# A helical minibinder against a 2'-5' RNA ligase family protein

A phenylalanine projecting from a helix marks one side of this site on a 2'-5' RNA ligase family protein from Pseudonocardiaceae. A neighbouring helix contributes another phenylalanine, an alanine and a methionine to a largely nonpolar surface.

Target sequence: MSSDPGGPVDTLRSHWWWRPGWRYGRRCYTWLLTFARRPELHRLVSRYQGAMFALEGFDLVPLEWLHLPLQDVGFTDEVTPDQATRVADAVTPRLAEVGPLTLTFHELRLTSEALVLPARPLGALEPVRTAIREAVAEVLGADRVPAATEPVPQVSVAYANAPANAVFARAMLSGVDAPQVEVPVTAASLVVLGRDHHMYEWQNLASAPLRTSV

Starting binder, 67 residues: DVDLDEEDLAALLAVYRIVRSNDEEFAEAIVADPDSPESRARDAFLDVMANPPLLSQFKRYLRREER

Predicted starting complex, target first:
Amino acid sequence: MSSDPGGPVDTLRSHWWWRPGWRYGRRCYTWLLTFARRPELHRLVSRYQGAMFALEGFDLVPLEWLHLPLQDVGFTDEVTPDQATRVADAVTPRLAEVGPLTLTFHELRLTSEALVLPARPLGALEPVRTAIREAVAEVLGADRVPAATEPVPQVSVAYANAPANAVFARAMLSGVDAPQVEVPVTAASLVVLGRDHHMYEWQNLASAPLRTSV
Amino acid sequence: DVDLDEEDLAALLAVYRIVRSNDEEFAEAIVADPDSPESRARDAFLDVMANPPLLSQFKRYLRREER
């Protein structure tokens, strides 16, 4: 049974299949929001991850590796370090004009491969994604801008690592009483991302601040 | 009032084992009736998971039971 972004998910599948272009050891330049220093989000995520203590078939996302994908730039064997630097330089003045921005997180949602916290309000990150996409197009050319892969901006809390029946996970997790949290968006990060070993982790390359006051 | 006694730990272990086995009857009961004994057991289990001292106590108990 296929998943529907607005409907219930009946089954889960492992997230760790190799998407086209990915393979073990390959790294990608990509723009993310990161949340290493957001204790309110950490408390929310920790409540859900604590509830998952007994659930099998999930790899929990470590708090220091929580992220929200914004825009891929390209694999490190196809984009040079100089191009990545030029992208960061092009993004910086564009993002300085965006904001201020605050996201709200609350309800955990099951997808076919993951447990996620959608960012609210919907559409709030579109100016950020647009600014970054335009900068990437300026540097690499419009035909080389990677396609967006996610319809809704969201933070993954855990990834499925095996086929599973989602009904049981939903029944358990629907009882979690977790607070709504607000998270200011102060910067986007350009990183070198890997996904080996059932975990997204990265090396930071650059930070592009948003406007934080009017 | 925050300590788990032997009866509490046994009840938590029972829910823990249900969760580990993905017992579909338990899940169906929760979905069918939020006031069911299964829903109350799930809620009690989650309250412990959300309380670090109680969760630590339960984890120590589990290590004893799992060898």

All structures were computed, and each change in binding is a model's assessment of the predicted interface, with nothing measured. Substitutions always refer to the binder, and each variant was made from, and compared with, the running best.

## p.Val19Trp, p.Arg20His, p.Asp23Ile and p.Glu24Tyr

This variant came out behind in the prediction. Binder Val19 had nestled among target Ala54, Leu55, Phe168 and Met172, while binder Arg20 formed a salt bridge with target Glu56 and binder Glu24 hydrogen-bonded to target Asn165. The variant could not be placed reliably. Crowding by tryptophan or loss of the charge pair may have contributed.

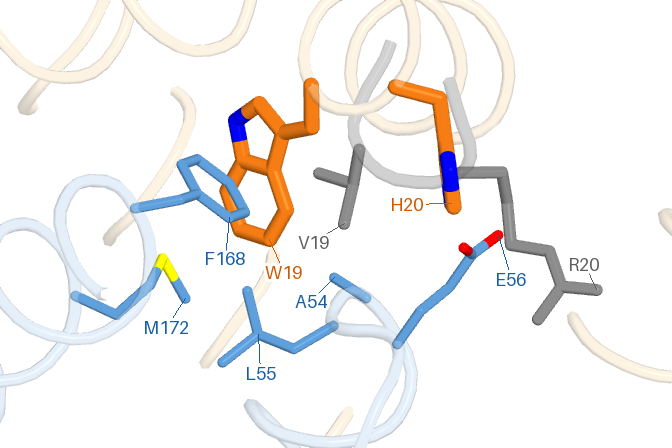
p.Val19Trp and p.Arg20His near target Ala54, Glu56 and Phe168, with old side chains gray, new ones orange and target residues blue. Each close-up shows one of several predicted models, with close polar atoms joined by dashes; the text goes by what most predictions agree on, which may be fewer bonds.

## p.Val31Leu

A large predicted gain made this the running best. Valine, on the binder's second helix, had only grazed target Ala171; leucine packed against both Ala171 and Arg170. Its extra reach probably closed a nonpolar gap. Binder Ala27 also met target Val167, and binder Phe58 met target Phe53.

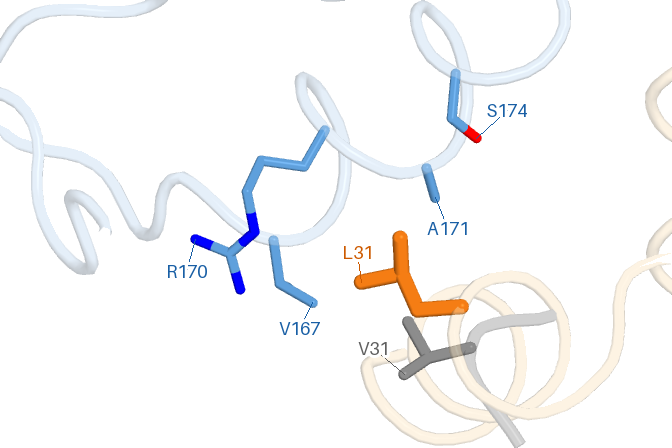
p.Val31Leu beside target Arg170 and Ala171.

## p.Val19Leu, p.Leu31Ser and p.Arg42Glu

The calculation strongly disfavored this combination, and its pose was uncertain. Binder Arg42, on the third helix, had hydrogen-bonded to target Ser174 and the backbone of Ala171. Glutamate cannot donate such bonds, and serine lacks the reach of binder Leu31, but the blame could not be apportioned.

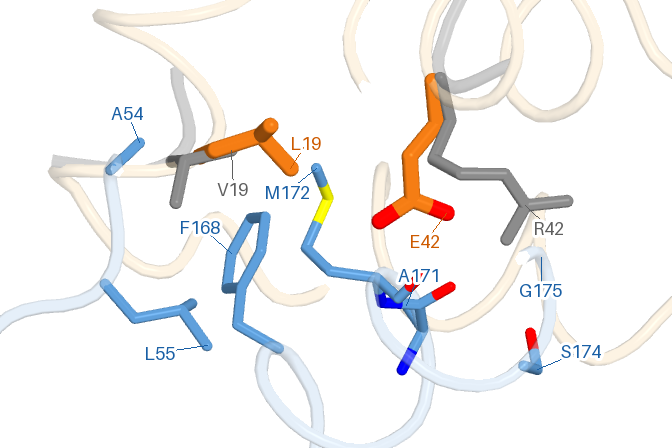
p.Arg42Glu and p.Val19Leu overlaid on the earlier pose, with target Ala54, Ala171 and Ser174.

## p.Phe45Tyr

The modelled interaction got weaker. On the binder's third helix, phenylalanine had lain against target Ala54 and Met172. Tyrosine kept Met172, lost Ala54 and hydrogen-bonded to the backbone of target Phe53. The new bond may not have repaid the cost of burying a hydroxyl.

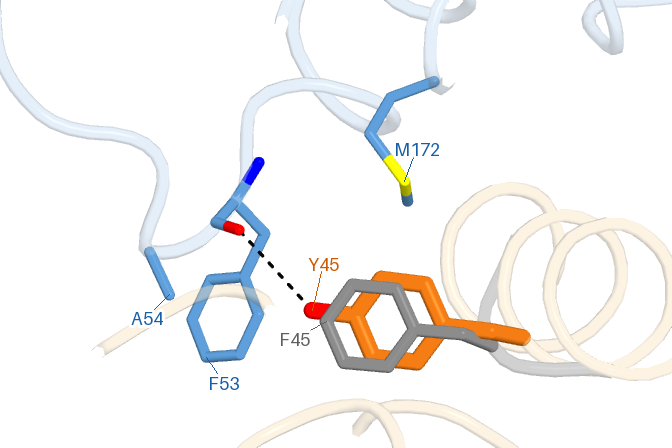
p.Phe45Tyr among target Phe53, Ala54 and Met172.

## p.Leu55Phe

This variant ranked higher and became the running best. Both side chains, on the binder's fourth helix, packed against target Phe53, but an aromatic ring plausibly matched it better. Binder Arg20 also exchanged packing on target Ala54 for a hydrogen bond to its backbone.

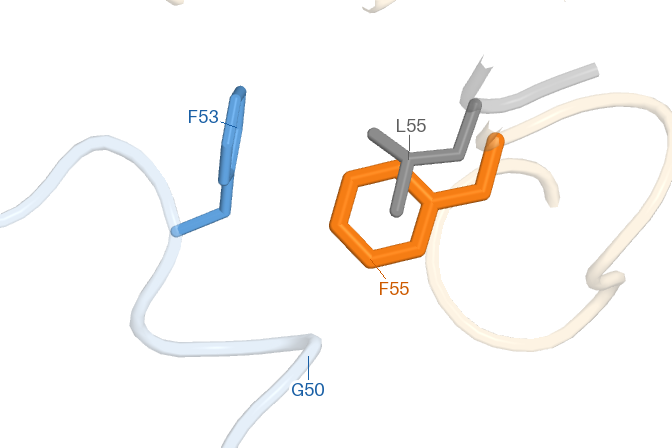
Binder p.Leu55Phe beside target Gly50 and Phe53.

## p.Ile30Trp

The result was a large predicted loss. Isoleucine, on the binder's second helix, had rested on target Ala171, and tryptophan extended to Phe168 and Met172 as well. However, binder Leu31 lost target Arg170 and binder Arg42 lost target Gly175, suggesting that the bulky ring displaced its neighbours.

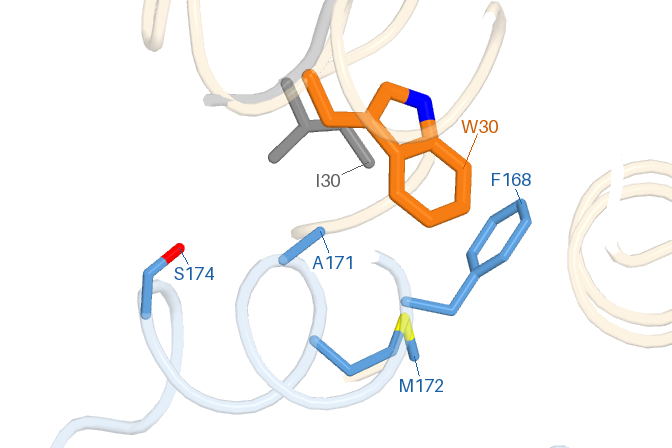
p.Ile30Trp against target Phe168, Ala171 and Met172.

## p.Tyr16Arg, p.Ile30Val, p.Leu46Ala and p.Leu62Val

The ranking hardly moved, and the set was not retained. Binder Arg16 stayed on target Phe53 and bonded to its backbone but left Ala54, while binder Val30 still met target Ala171. Binder Ala46 gave up target Ala51, Gly175 and Val176, and binder Val62 only brushed target Phe53. Gains and losses may have cancelled.

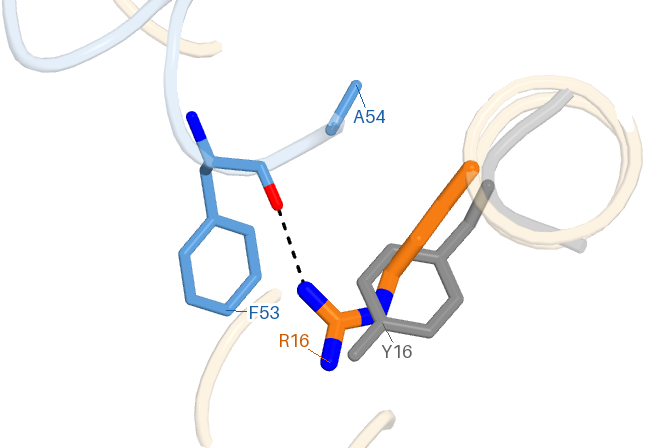
p.Tyr16Arg beside target Phe53 and Ala54.

## p.Asn22Met, p.Leu31Gln and p.Arg42Leu

This variant fell far behind in the prediction. The binder shifted, and its loop residue Met22 reached target Leu55, Phe58, Ala164 and Phe168. Binder Gln31 left target Arg170 and Ala171 for Asn165 and Val167, while binder Leu42 made none of arginine's hydrogen bonds. The new contacts apparently could not replace the old anchoring.

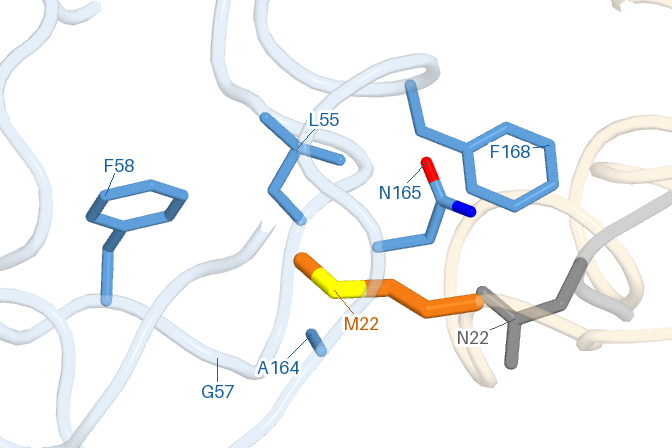
p.Asn22Met near target Leu55, Phe58, Ala164 and Phe168.

## p.Ile18Ala, p.Asp23Phe and p.Arg42Lys

These substitutions ranked much lower, with no dependable binding pose. Binder Ile18 and Asp23 had only skimmed target Phe168, so suspicion fell on position 42. Lysine keeps the charge but lacks arginine's broad array of hydrogen-bond donors, although its effect was not isolated.

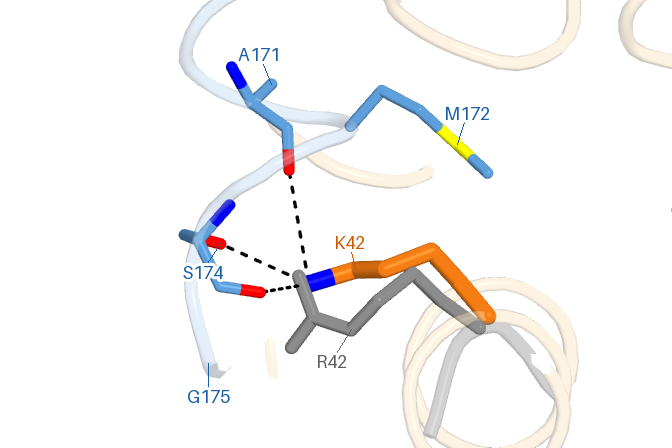
p.Arg42Lys near target Ala171, Met172 and Ser174.

## p.Asn22Gly, p.Glu24Val and p.Leu62Val

The calculation favored this trio, which was carried forward. Binder position 24 traded a hydrogen bond to target Asn165 for packing on Phe168, an aromatic surface that could well suit valine. Binder Gly22 and Val62 touched the target only lightly, and binder Val19 lost target Leu55 and Phe168. No single substitution could be credited.

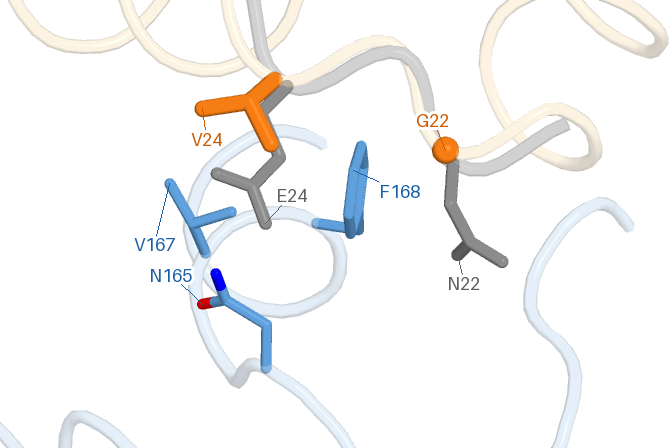
p.Glu24Val and p.Asn22Gly near target Asn165, Val167 and Phe168.

## p.Glu28Gln

The prediction was essentially unchanged, and glutamate stayed. Both residues, on the binder's second helix, just grazed target Val167, so the charge seemed unimportant.

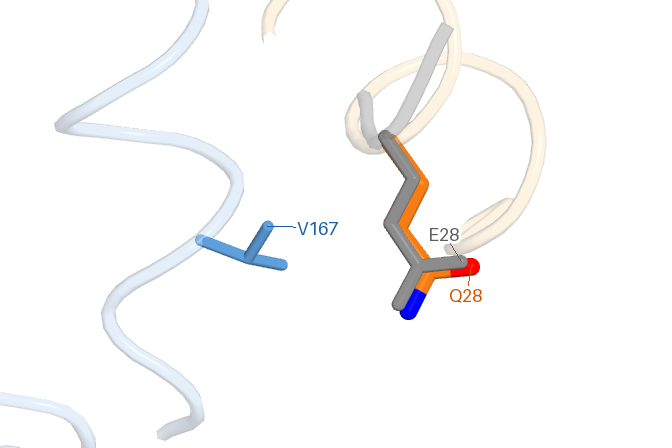
p.Glu28Gln beside target Val167.

## p.Glu25Ala

This variant finished level with the running best and was set aside. Neither side chain at this second-helix position made lasting contact with the target.

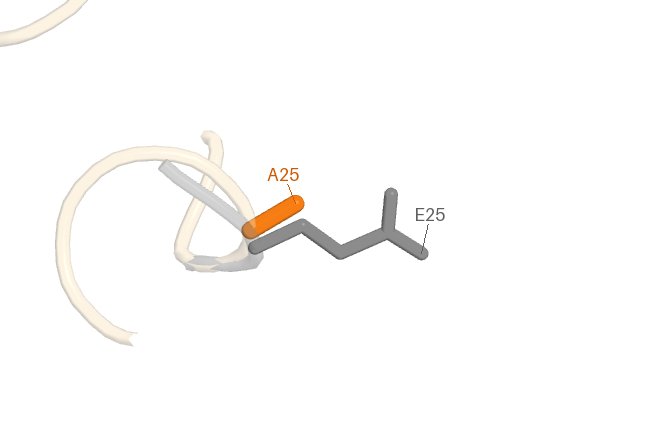
p.Glu25Ala, with no target residue close enough to draw.

## p.Glu28Leu

The modelled interaction got much weaker. Glutamate had scarcely met target Val167, yet with leucine no trustworthy pose emerged. The contacts did not explain this, though the tolerance of glutamine hinted at a preference for polar side chains.

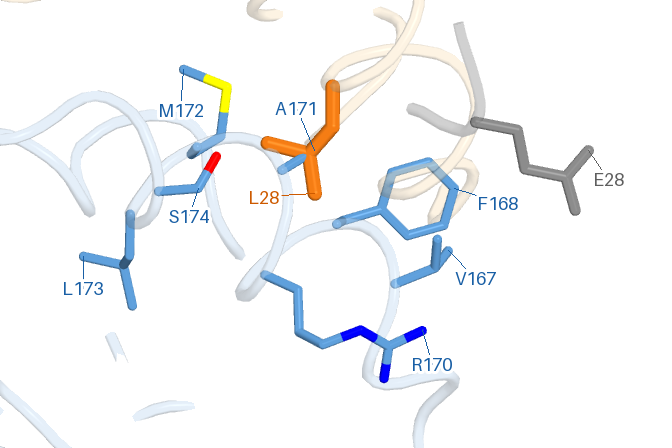
p.Glu28Leu overlaid on the earlier pose, near target Val167, Arg170 and Ala171.

## p.Met49Tyr

A large predicted loss followed. Methionine, on the binder's third helix, had packed against target Gly50 and Phe53; tyrosine kept only Gly50. A rigid ring probably fitted poorly so close to the target helix.

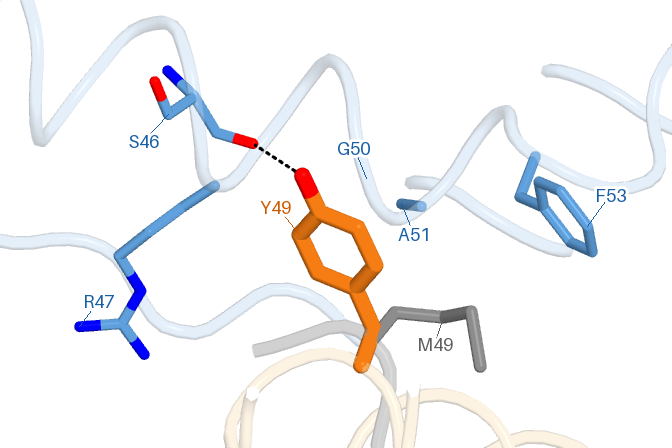
p.Met49Tyr facing target Gly50, Ala51 and Phe53.

## p.Ile30Met

Methionine came out behind in the prediction. It kept isoleucine's contact with target Ala171 and added Met172. As with tryptophan, longer reach brought no benefit, suggesting a space suited to compact, branched side chains.

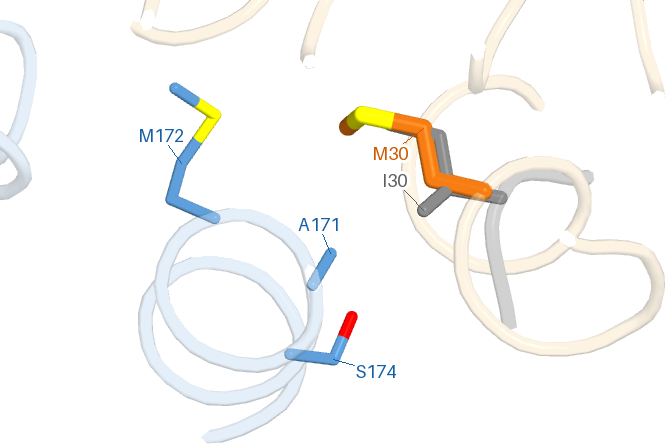
p.Ile30Met beside target Ala171 and Met172.

## p.Tyr16Phe

The calculation showed no clear preference, so tyrosine remained. Either ring, on the binder's first helix, covered target Phe53 and Ala54, making the hydroxyl appear dispensable.

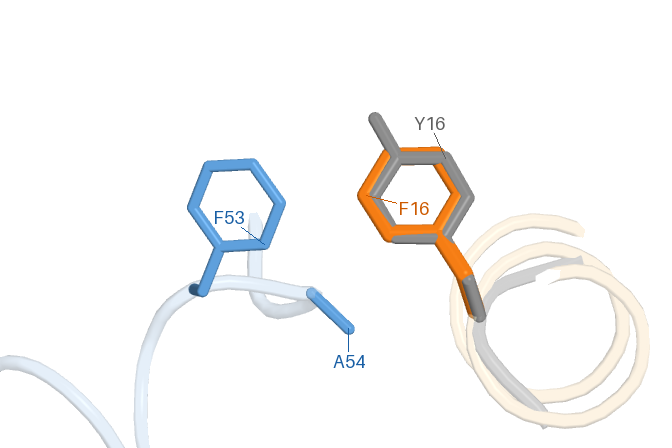
p.Tyr16Phe against target Phe53 and Ala54.

## p.Val2Asp, p.Ile18Arg, p.Ile30Val and p.Met49Val

This set produced a predicted gain and was kept. Binder Asp2 stayed clear of the target, and binder Arg18 merely brushed target Phe168. Binder Val30 held target Ala171, binder Val49 kept target Gly50 but released Phe53, and binder Val19 regained target Phe168. Smaller side chains may have eased the fit, but their individual effects were unresolved.

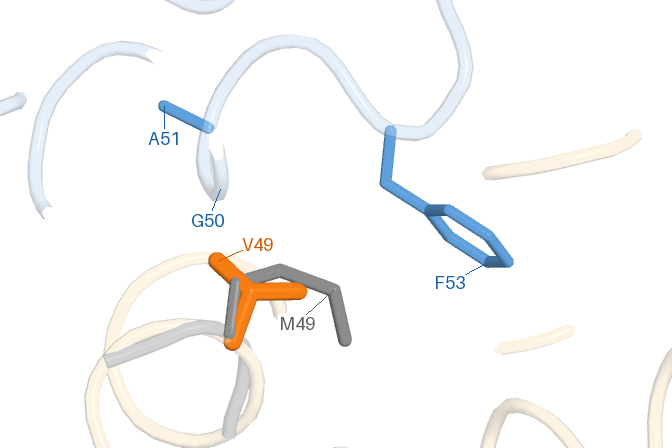
p.Met49Val facing target Gly50, Ala51 and Phe53.

## The resulting design

That last variant was the overall best, ranking far above the start with a confidently predicted interface. It carried p.Val2Asp, p.Ile18Arg, p.Asn22Gly, p.Glu24Val, p.Ile30Val, p.Val31Leu, p.Met49Val, p.Leu55Phe and p.Leu62Val.

Final sequence: DDDLDEEDLAALLAVYRRVRSGDVEFAEAVLADPDSPESRARDAFLDVVANPPLFSQFKRYVRREER

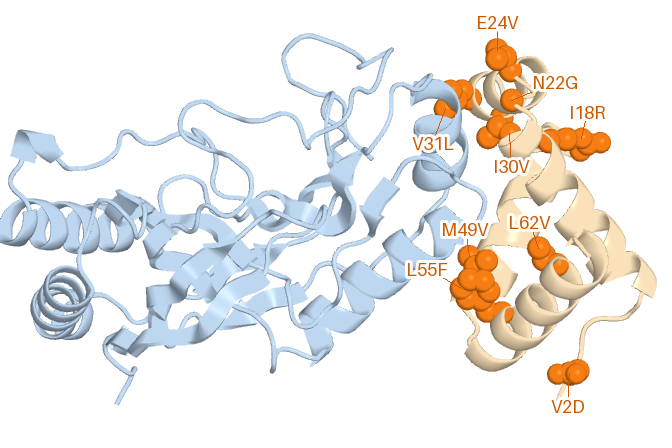
The final complex, with the target pale blue, the binder pale orange and side chains that differ from the start as orange spheres.

## What the predictions favored

The predictions favored aromatic company for target Phe53, supplied by binder Phe45, Phe55, Phe58 and either tyrosine or phenylalanine at position 16. Around target Phe168 and Ala171, they favored aliphatic side chains of the appropriate length: leucine at binder position 31, valine or isoleucine at 30 and, less certainly, valine at 19 and 24. Two binder arginines provided polar anchors, Arg20 to target Glu56 and Arg42 to target Ser174 and the Ala171 backbone. Every variant replacing either ranked lower, though always with other substitutions present.

The calculations argued against tryptophan or methionine at binder position 30, tyrosine at 45 or 49, and leucine at 28. Reaching more of the target did not by itself improve predicted binding, and close fit appeared to matter more.